Researcher: How does a small helical protein cover exposed hydrophobic side chains while also satisfying the backbone groups and charges around them? That is the problem at this site on a GreA/GreB C-terminal domain-containing transcription elongation factor from Spongiibacteraceae.

The target sequence is: MPINNADDIVVKKSDYKRISQLIITSSLDIRDCLENEMARATVYDDDVYPEDAVCLNSIVDFVDVTTEVKGRVMIVLPVDANVKEMKVSVLSPLGVALIGLRKNATINWIMPGSRVAEIKVVDVSHPNVHVGA

The starting minibinder, 84 residues long, is: QSLFNFSEEEFKELIQIFKERGKENGIDGLEALIFFLYFLGLSDEQYERLKSVMKRLKKKLKNGEISEEEEEEEFAKEAVKILQ

This is the structural model for those sequences.
Amino acid sequence: MPINNADDIVVKKSDYKRISQLIITSSLDIRDCLENEMARATVYDDDVYPEDAVCLNSIVDFVDVTTEVKGRVMIVLPVDANVKEMKVSVLSPLGVALIGLRKNATINWIMPGSRVAEIKVVDVSHPNVHVGA
Amino acid sequence: QSLFNFSEEEFKELIQIFKERGKENGIDGLEALIFFLYFLGLSDEQYERLKSVMKRLKKKLKNGEISEEEEEEEFAKEAVKILQ
């Protein structure tokens, strides 16, 4: 059964250090949400980080549960962002929403009008290959 | 530079990528692209304007007034204007 409460995210220790530094040096409004999530994060040493959790350079497959529209992105540092390669910044709205989630986790987005999109993480992979082919 | 600073040709490439994925799922490629861009940071106004363009072009396509290639070209032109 899906969990109705927002669970704490799970963050790789090396990512925790990098993301925390990004938050300190950034001026974007969405950072407040990420700062709060990082403050509550369960931090794992890199060698025991869960394989089904979204970290920097993960490839994430997700779906809108209602419409079945699917997406695949790689979560990266801002410097590596490239929309044509489906590499999205961890500071983007989508990056903030996905970082530290596990496979089968859901997030909710309020769309224009009356619709709430429920986005489910379907798969997470940690490959040597580039996203966007 | 903005994440959305695409040329018309770059936007056409994105449209083609999303249409190809949509063929596998039975999902409209333009709708999927607009949804994706919203998660990347479109404003609510930009999202609604892109949806409006899509609906207008889909009607013309259904009526035989434009081809699929013309739909892609016109959507890309309008998207560039909407995204600045």
């Amino acid at each position: 059964m899906p969990i109705n409460n927002a669970d704490d995210i799970v963050v790789k220790k090396s990512d925790y250090k990098r993301i925390s530094q990004l938050i300190i040096t950034s001026s974007l409004d969405i950072r407040d949400c990420l700062e709060n999530e990082m403050a509550r994060a369960t931090v794992y040493d890199d060698d025991v980080y869960p394989e089904d959790a979204v970290c920097l350079n993960s490839i994430v497959d997700f779906v809108d549960v209602t419409t079945e529209v699917k997406g695949r992105v790689m979560i990266v540092l801002p410097v590596d962002a490239n929309v044509k390669e489906m590499k999205v910044s961890v500071l983007s709205p989508l990056g903030v929403a996905l970082i530290g989630l596990r496979k089968n986790a859901t997030i909710n987005w309020i769309m224009p009008g009356s619709r709430v999109a429920e986005i489910k993480v379907v798969d997470v992979s940690h490959p040597n290959v580039h996203v966007g082919a | 530079q903005s994440l959305f600073n695409f040329s018309e040709e770059e936007f056409k490439e994105l449209i083609q990528i999303f249409k190809e994925r949509g063929k596998e799922n039975g999902i409209d490629g333009l709708e999927a692209l607009i949804f994706f861009l919203y998660f990347l940071g479109l404003s609510d106004e930009q999202y609604e304007r892109l949806k409006s363009v899509m609906k207008r072009l889909k009607k013309k396509l259904k009526n035989g007034e434009i081809s699929e290639e013309e739909e892609e070209e016109e959507f890309a032109k309008e998207a560039v204007k909407i995204l600045q």

Modeller: Every structure and change in binding here is computed, not measured. Initially, the binder's second helix sets Phe35, Phe36, Tyr38, Phe39 and Leu40 against a largely nonpolar target surface that includes Val83, Met86, Leu94, Trp109 and Met111. Its first helix reaches the target's Lys84 and Met86. Each mutant is built on, and compared with, the best so far, called the working design.

Researcher: Rate lysine in place of Ile17 for its effect on binding.

Modeller: Neutral, the prediction says. In the first helix, isoleucine only grazes the target's Met86, and lysine finds no lasting partner, so there seems little to lose. The starting sequence remains the working design.

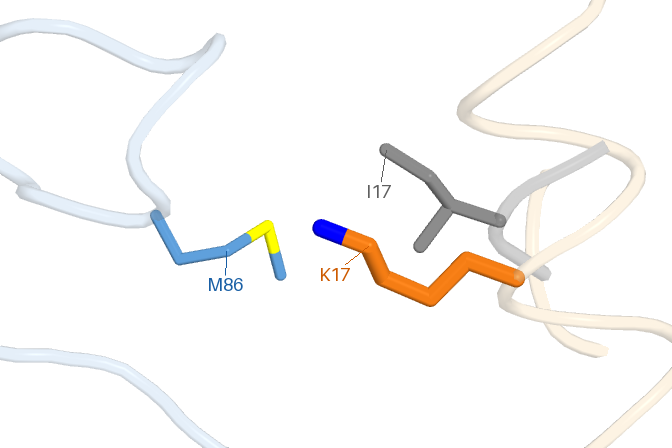
Lysine in place of Ile17 near target Met86, with the old side chain gray, the new one orange and the target blue. Here and below, any dashes link polar atoms that lie close in one sampled model; some don't hold up in repeat predictions, and the text doesn't count them.

Researcher: How should the mutant with tyrosine in place of Arg21 rank against the working design?

Modeller: Level with it in predicted binding, so it is not kept. This first-helix arginine brushes the target's Arg72 and Met86, whereas tyrosine hydrogen-bonds to the backbone of target Lys70. Binder Phe35 meanwhile leaves target Asp64, perhaps offsetting the new bond.

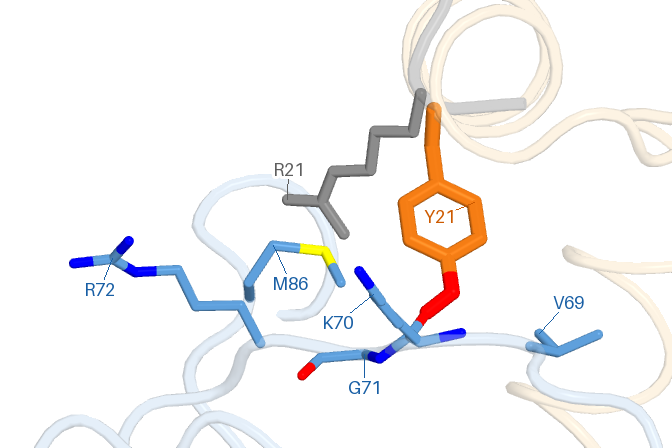
Tyrosine in place of Arg21, beside target Lys70, Arg72 and Met86.

Researcher: Assess whether lysine in place of Glu10, with tyrosine in place of Leu40, damages binding.

Modeller: It does; predicted binding suffers, and both are dropped. Glu10 forms a salt bridge with the target's Lys84, and Leu40 rests on its Val83 and Val88. The mutant cannot be placed reliably, so charge repulsion and crowding by the larger ring are only possible explanations.

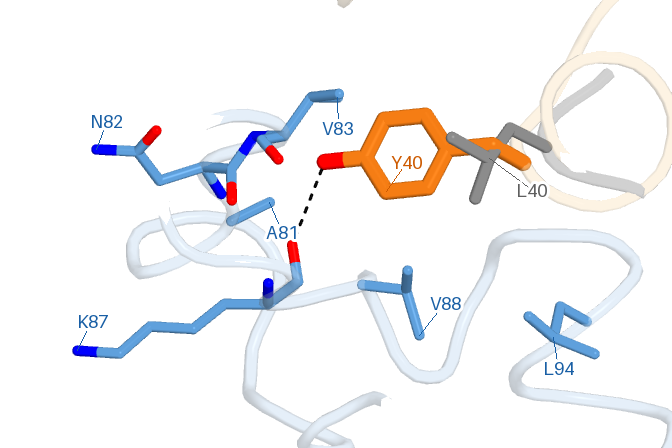
Tyrosine in place of Leu40, among target Val83, Val88 and Leu94.

Researcher: Rate proline in place of Asp28.

Modeller: Beneficial to modelled binding, and it enters the working design. Neither residue at this loop position holds a target contact, and binder Glu10 and Phe35 lose their packing against target Lys84 and Asp64, respectively. The contacts do not explain the gain; proline may stiffen the loop leading into the second helix.

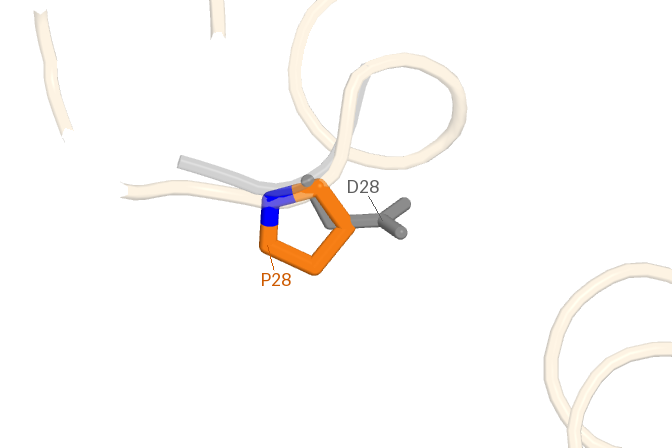
Proline in place of Asp28, with the old binder laid onto the new pose and no target residue near enough to draw.

Researcher: Where does glutamine in place of Glu13, plus tyrosine in place of Phe36, rank?

Modeller: Below the working design in the prediction, so neither stays. Glutamine gives up a first-helix salt bridge to target Lys84, although binder Glu10 picks one up. Tyrosine keeps the ring's contacts with target Val73, Val83 and Met86 and hydrogen-bonds to the Val83 backbone, but loses Val88. A hydroxyl may be awkward in so nonpolar a spot, though either swap could be responsible.

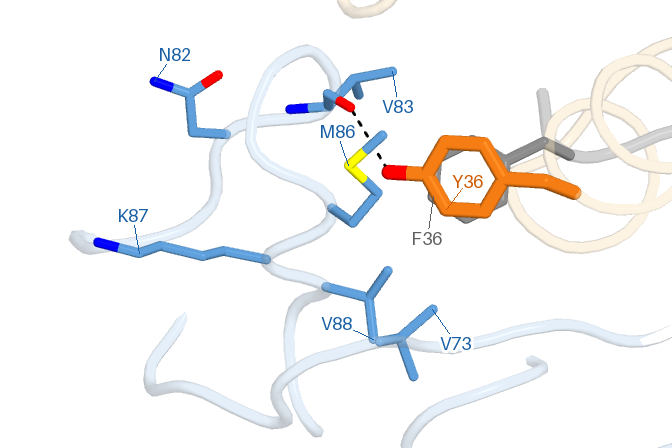
Tyrosine in place of Phe36, with target Val73, Val83, Met86 and Val88.

Researcher: Does lysine in place of Ser52 damage binding?

Modeller: It doesn't; computed binding is stable. Neither side chain at this third-helix position engages the target steadily, which probably explains the indifference. Serine stays.

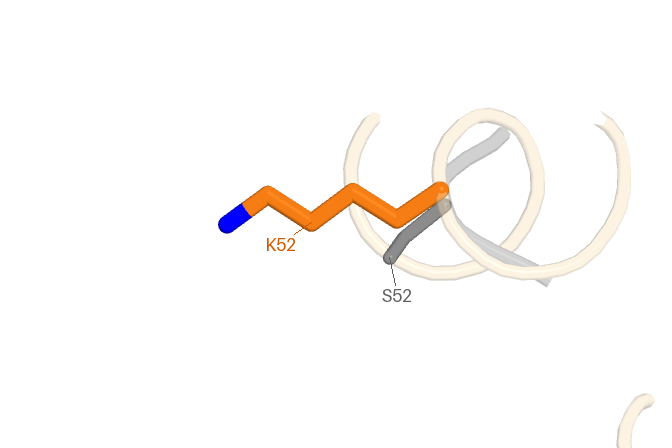
Lysine in place of Ser52, with no target residue close enough to show.

Researcher: How do you rate glutamate in place of Asn25?

Modeller: Harmful, by the prediction, so it is set aside. Late in the first helix, asparagine lies against target Val69 and hydrogen-bonds to the backbone of Lys70, while glutamate merely skims that lysine. An amide can donate a hydrogen bond and a carboxylate cannot, which may matter here. Binder Glu13 and Leu14 also lose their hold on target Lys84, though Glu10 gains a salt bridge to it.

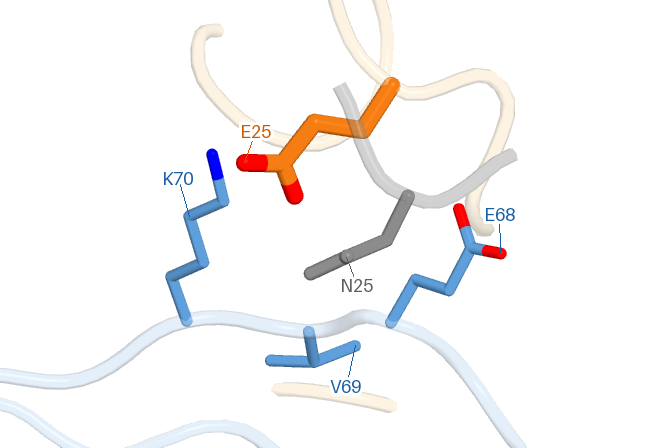
Glutamate in place of Asn25 near target Glu68, Val69 and Lys70, with the old binder overlaid on the new pose.

Researcher: How should asparagine in place of Phe18 be ranked?

Modeller: Below the working design for expected binding. Phenylalanine reaches from the first helix to the target's Met86, and the mutant has no dependable bound arrangement. A small polar amide probably cannot replace that hydrophobic cover, so Phe18 remains.

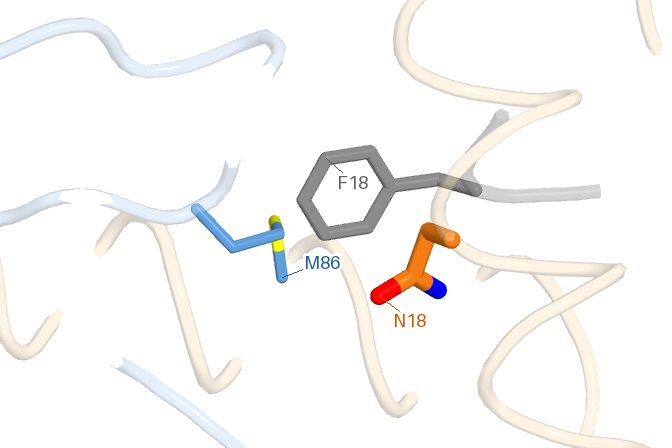
Asparagine in place of Phe18, next to target Met86.

Researcher: Assess whether tryptophan in place of Ile17 damages binding.

Modeller: It does; predicted binding suffers badly, and the swap is discarded. In the working design, Ile17 now leans on target Lys84. With tryptophan, the binder's placement becomes uncertain. Since flexible lysine is tolerated in the starting design, the trouble may be the rigid bulk of the indole.

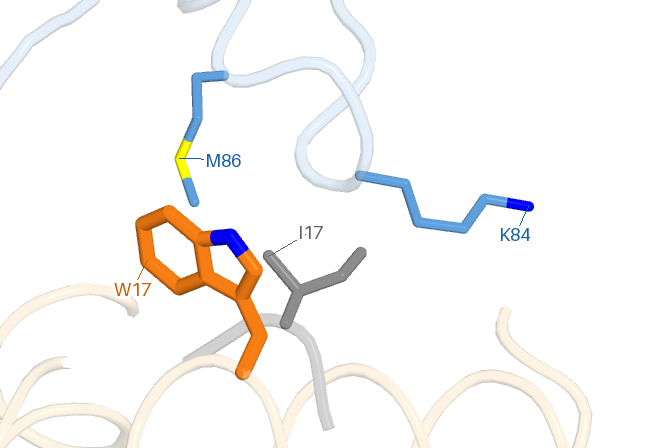
Tryptophan in place of Ile17, beside target Lys84 and Met86.

Researcher: Rate lysine in place of Ile17 together with methionine in place of Arg21.

Modeller: Harmful in the model, and neither is kept. Lysine trades isoleucine's packing on target Lys84 for a faint touch on Met86. Methionine exchanges arginine's light contacts with target Arg72 and Met86 for one with Lys70. Binder Leu14 also loses target Lys84. Methionine cannot be singled out, because Ile17 has more contact to lose here than in the starting design.

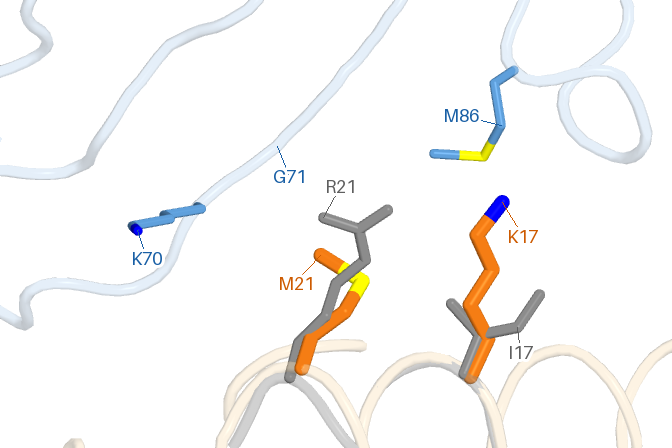
Methionine in place of Arg21 and lysine in place of Ile17 near target Lys70, Gly71 and Met86, with the old binder laid onto the new pose.

Researcher: Where does threonine in place of Ile27, with asparagine in place of Phe35, rank?

Modeller: Above the working design in predicted binding, and both carry forward. Threonine preserves the loop's contact with target Val69. Phenylalanine sits against target Met111, whereas asparagine only brushes Met111 and Val69. Lighter contact does not explain the improvement, but it suggests that neither position needs a large hydrophobic group.

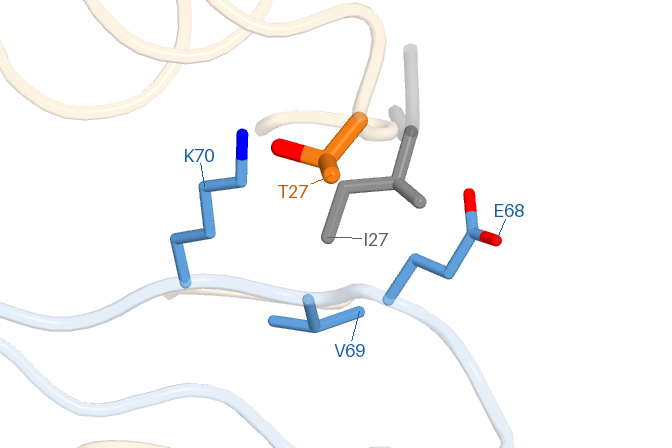
Threonine in place of Ile27 near target Glu68, Val69 and Lys70, with the old binder superposed on the new pose.

Researcher: Do aspartate in place of Asn35 and tryptophan in place of Tyr38 damage binding?

Modeller: They do; modelled binding suffers greatly, so both are rejected. Aspartate firms up the contact with target Met111 and forms a salt bridge with Arg115. Tryptophan keeps tyrosine's target partners Trp109, Met111 and Pro112 and adds Pro93, but lacks its hydrogen bond to the Ile110 backbone. Binder Phe18 and Phe36 lose packing too. The pair may gain local contacts at the expense of the overall fit.

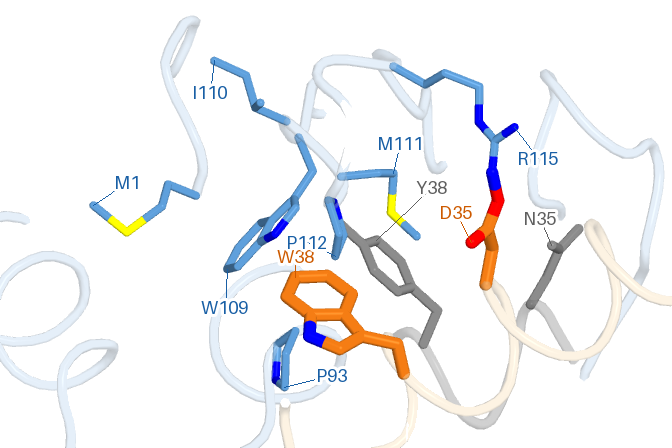
Tryptophan in place of Tyr38 and aspartate in place of Asn35, with target Pro93, Trp109, Ile110, Met111, Pro112 and Arg115.

Researcher: Rate leucine in place of Phe36 combined with isoleucine in place of Glu74.

Modeller: Strongly beneficial, the prediction says, and both join the working design. Phenylalanine presses on target Val73, Val83, Met86 and Val88; leucine lightly meets the first three and Leu94. Binder Thr27 gains a hydrogen bond to the target's Lys70 backbone, and binder Glu31 settles against target Val69, so a smaller side chain may let the binder seat differently. Position 74, in the fourth helix, has no steady target contact either way, but could act through the fold. Neither swap can take the credit alone.

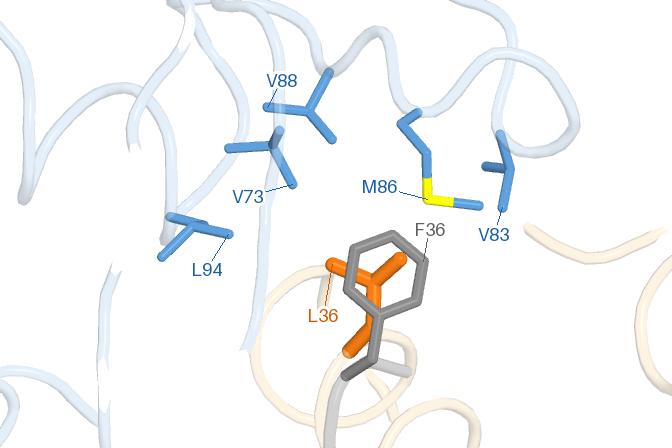
Leucine in place of Phe36, among target Val73, Val83, Met86, Val88 and Leu94.

Researcher: How should aspartate in place of Asn25, plus leucine in place of Asp44, be ranked?

Modeller: Below the working design, as computed, so neither is adopted. Position 25 keeps its packing and backbone hydrogen bond with target Lys70, and position 44, in the third helix, still meets target Pro112. However, binder Thr27 loses its bond to the target backbone, and binder Arg21 its packing on target Arg72. As with glutamate, negative charge at 25 may be unwelcome, though leucine could contribute.

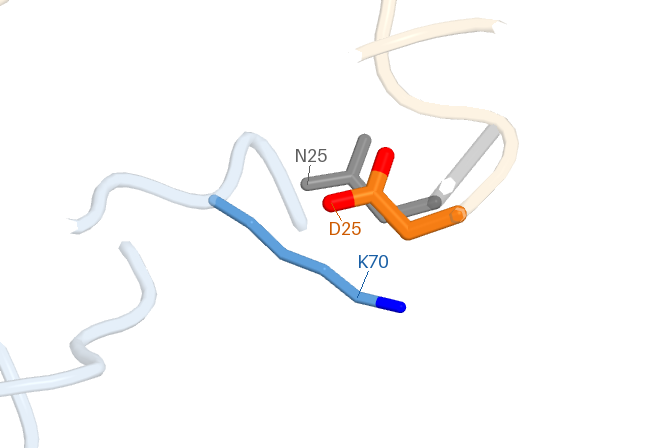
Aspartate in place of Asn25, beside target Lys70.

Researcher: Assess whether valine in place of Phe6, with asparagine in place of Tyr47, damages binding.

Modeller: It does; expected binding falls sharply, and both rings stay. Phe6 reaches from a loop to target Val83, while valine holds no contact. Tyr47, in the third helix, covers target Met111 and Pro112, while asparagine retains only the proline. Binder Tyr38 also loses target Trp109. Stripping hydrophobic cover from two places is a plausible cause, with each swap's share unknown.

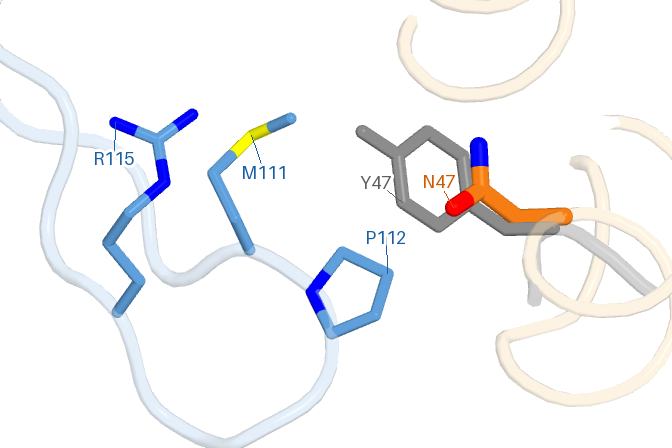
Asparagine in place of Tyr47, near target Met111, Pro112 and Arg115.

Researcher: Rate glutamine in place of Asn25.

Modeller: Beneficial to predicted binding, and it is carried forward. The backbone hydrogen bond to target Lys70 persists, though packing on that lysine goes, as does binder Thr27's contact with target Val69. These changes do not account for the gain. Glutamine remains a neutral amide and generally suits helices better than asparagine, which may help.

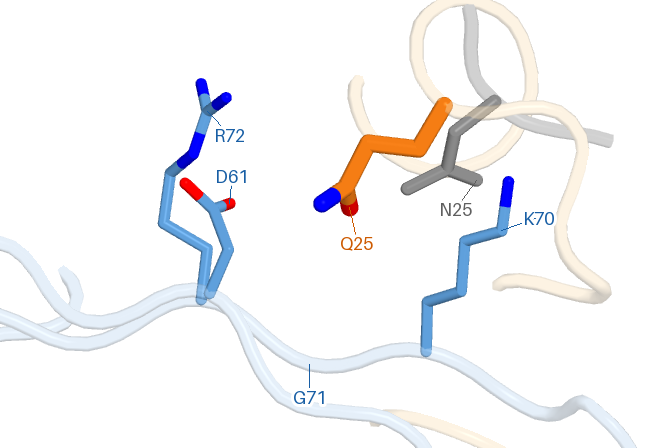
Glutamine in place of Asn25, with target Asp61, Lys70, Gly71 and Arg72.

Researcher: Where does arginine in place of Phe39 rank?

Modeller: Far below the working design in the model, so phenylalanine stays. Its ring nestles among the target's Phe62, Leu94, Trp109 and Ile119. Arginine keeps Leu94 and Trp109, including the bond between backbones at Leu94, and adds a salt bridge to target Asp64, but loses Phe62 and Ile119. Binder Tyr38 also loses its bond to target Ile110. The salt bridge probably cannot repay the cost of putting a charge in a hydrophobic pocket.

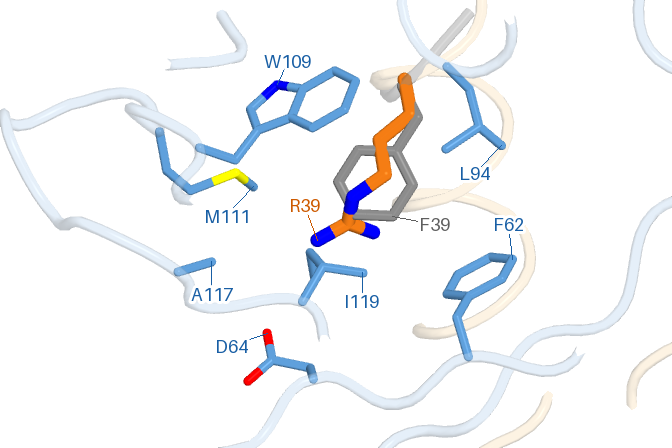
Arginine in place of Phe39, amid target Phe62, Asp64, Leu94, Trp109 and Ile119.

Researcher: Does aspartate in place of Ala32 damage binding?

Modeller: It does; predicted binding suffers severely, and alanine is retained. This second-helix alanine lightly touches target Val69 and Lys70, and aspartate grazes only Val69. Binder Gln25 and Thr27 both lose their hydrogen bonds to target Lys70, suggesting that a larger, charged group disturbs the close approach to this strand.

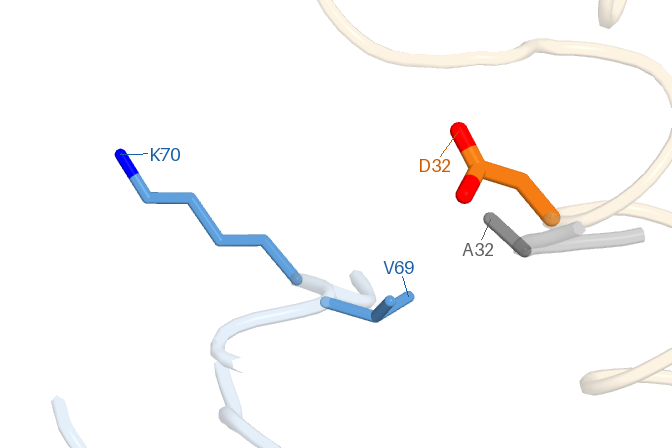
Aspartate in place of Ala32, beside target Val69 and Lys70.

Researcher: Rate leucine in place of Glu31.

Modeller: Neutral, as predicted, so glutamate stays. Both side chains lie against target Val69 from the second helix. Glutamate's methylene groups may already supply what nonpolar contact is useful there.

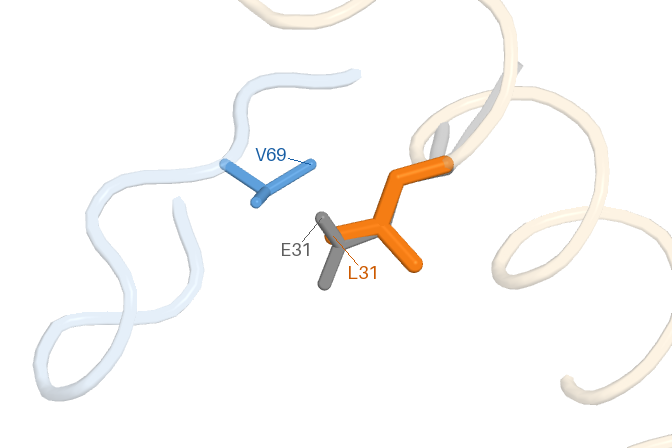
Leucine in place of Glu31, next to target Val69.

Researcher: Which design comes out best overall?

Modeller: The one carrying Gln25, Thr27, Pro28, Asn35, Leu36 and Ile74. It is predicted to bind far better than the start, and its interface is modelled with confidence.

Its sequence is: QSLFNFSEEEFKELIQIFKERGKEQGTPGLEALINLLYFLGLSDEQYERLKSVMKRLKKKLKNGEISEEEEEEIFAKEAVKILQ

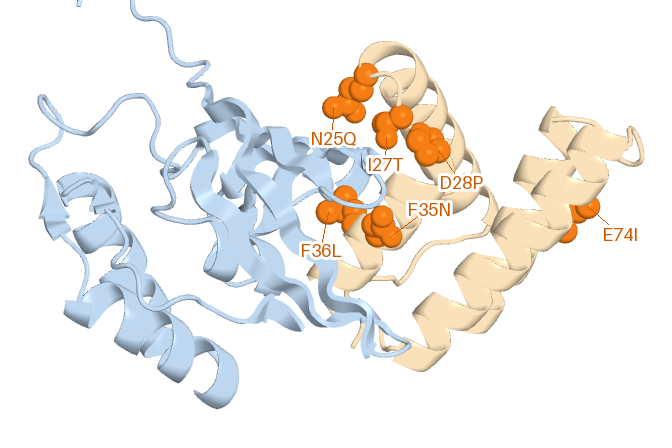
The whole final complex, with the target pale blue, the binder pale orange and side chains that differ from the start as orange spheres.

Researcher: What does this target want from a binder?

Modeller: The predictions favor a hydrophobic centre with hydrogen bonds to the target's backbone around it. Binder Phe39 fills the pocket around target Leu94 and Trp109, while binder Tyr38 and Tyr47 cover target Met111 and Pro112, with Tyr38 also bonding to the Ile110 backbone. The binder's nonpolar Leu14, Ile17, Phe18 and Leu40 cover the target's Val83, Lys84, Met86 and Val88, and its Glu13 pairs with that lysine.

Near target Lys70, they favor neutral glutamine at binder position 25, small alanine at 32 and proline in the loop at 28. Thr27 with Asn35, and Leu36 with Ile74, are supported only as pairs. They disfavor acids at 25 or 32, arginine at 39, tryptophan at 17 and a small polar residue at 18. An added salt bridge or a larger ring is no assurance of better predicted binding, especially when existing packing or backbone hydrogen bonds are lost in exchange.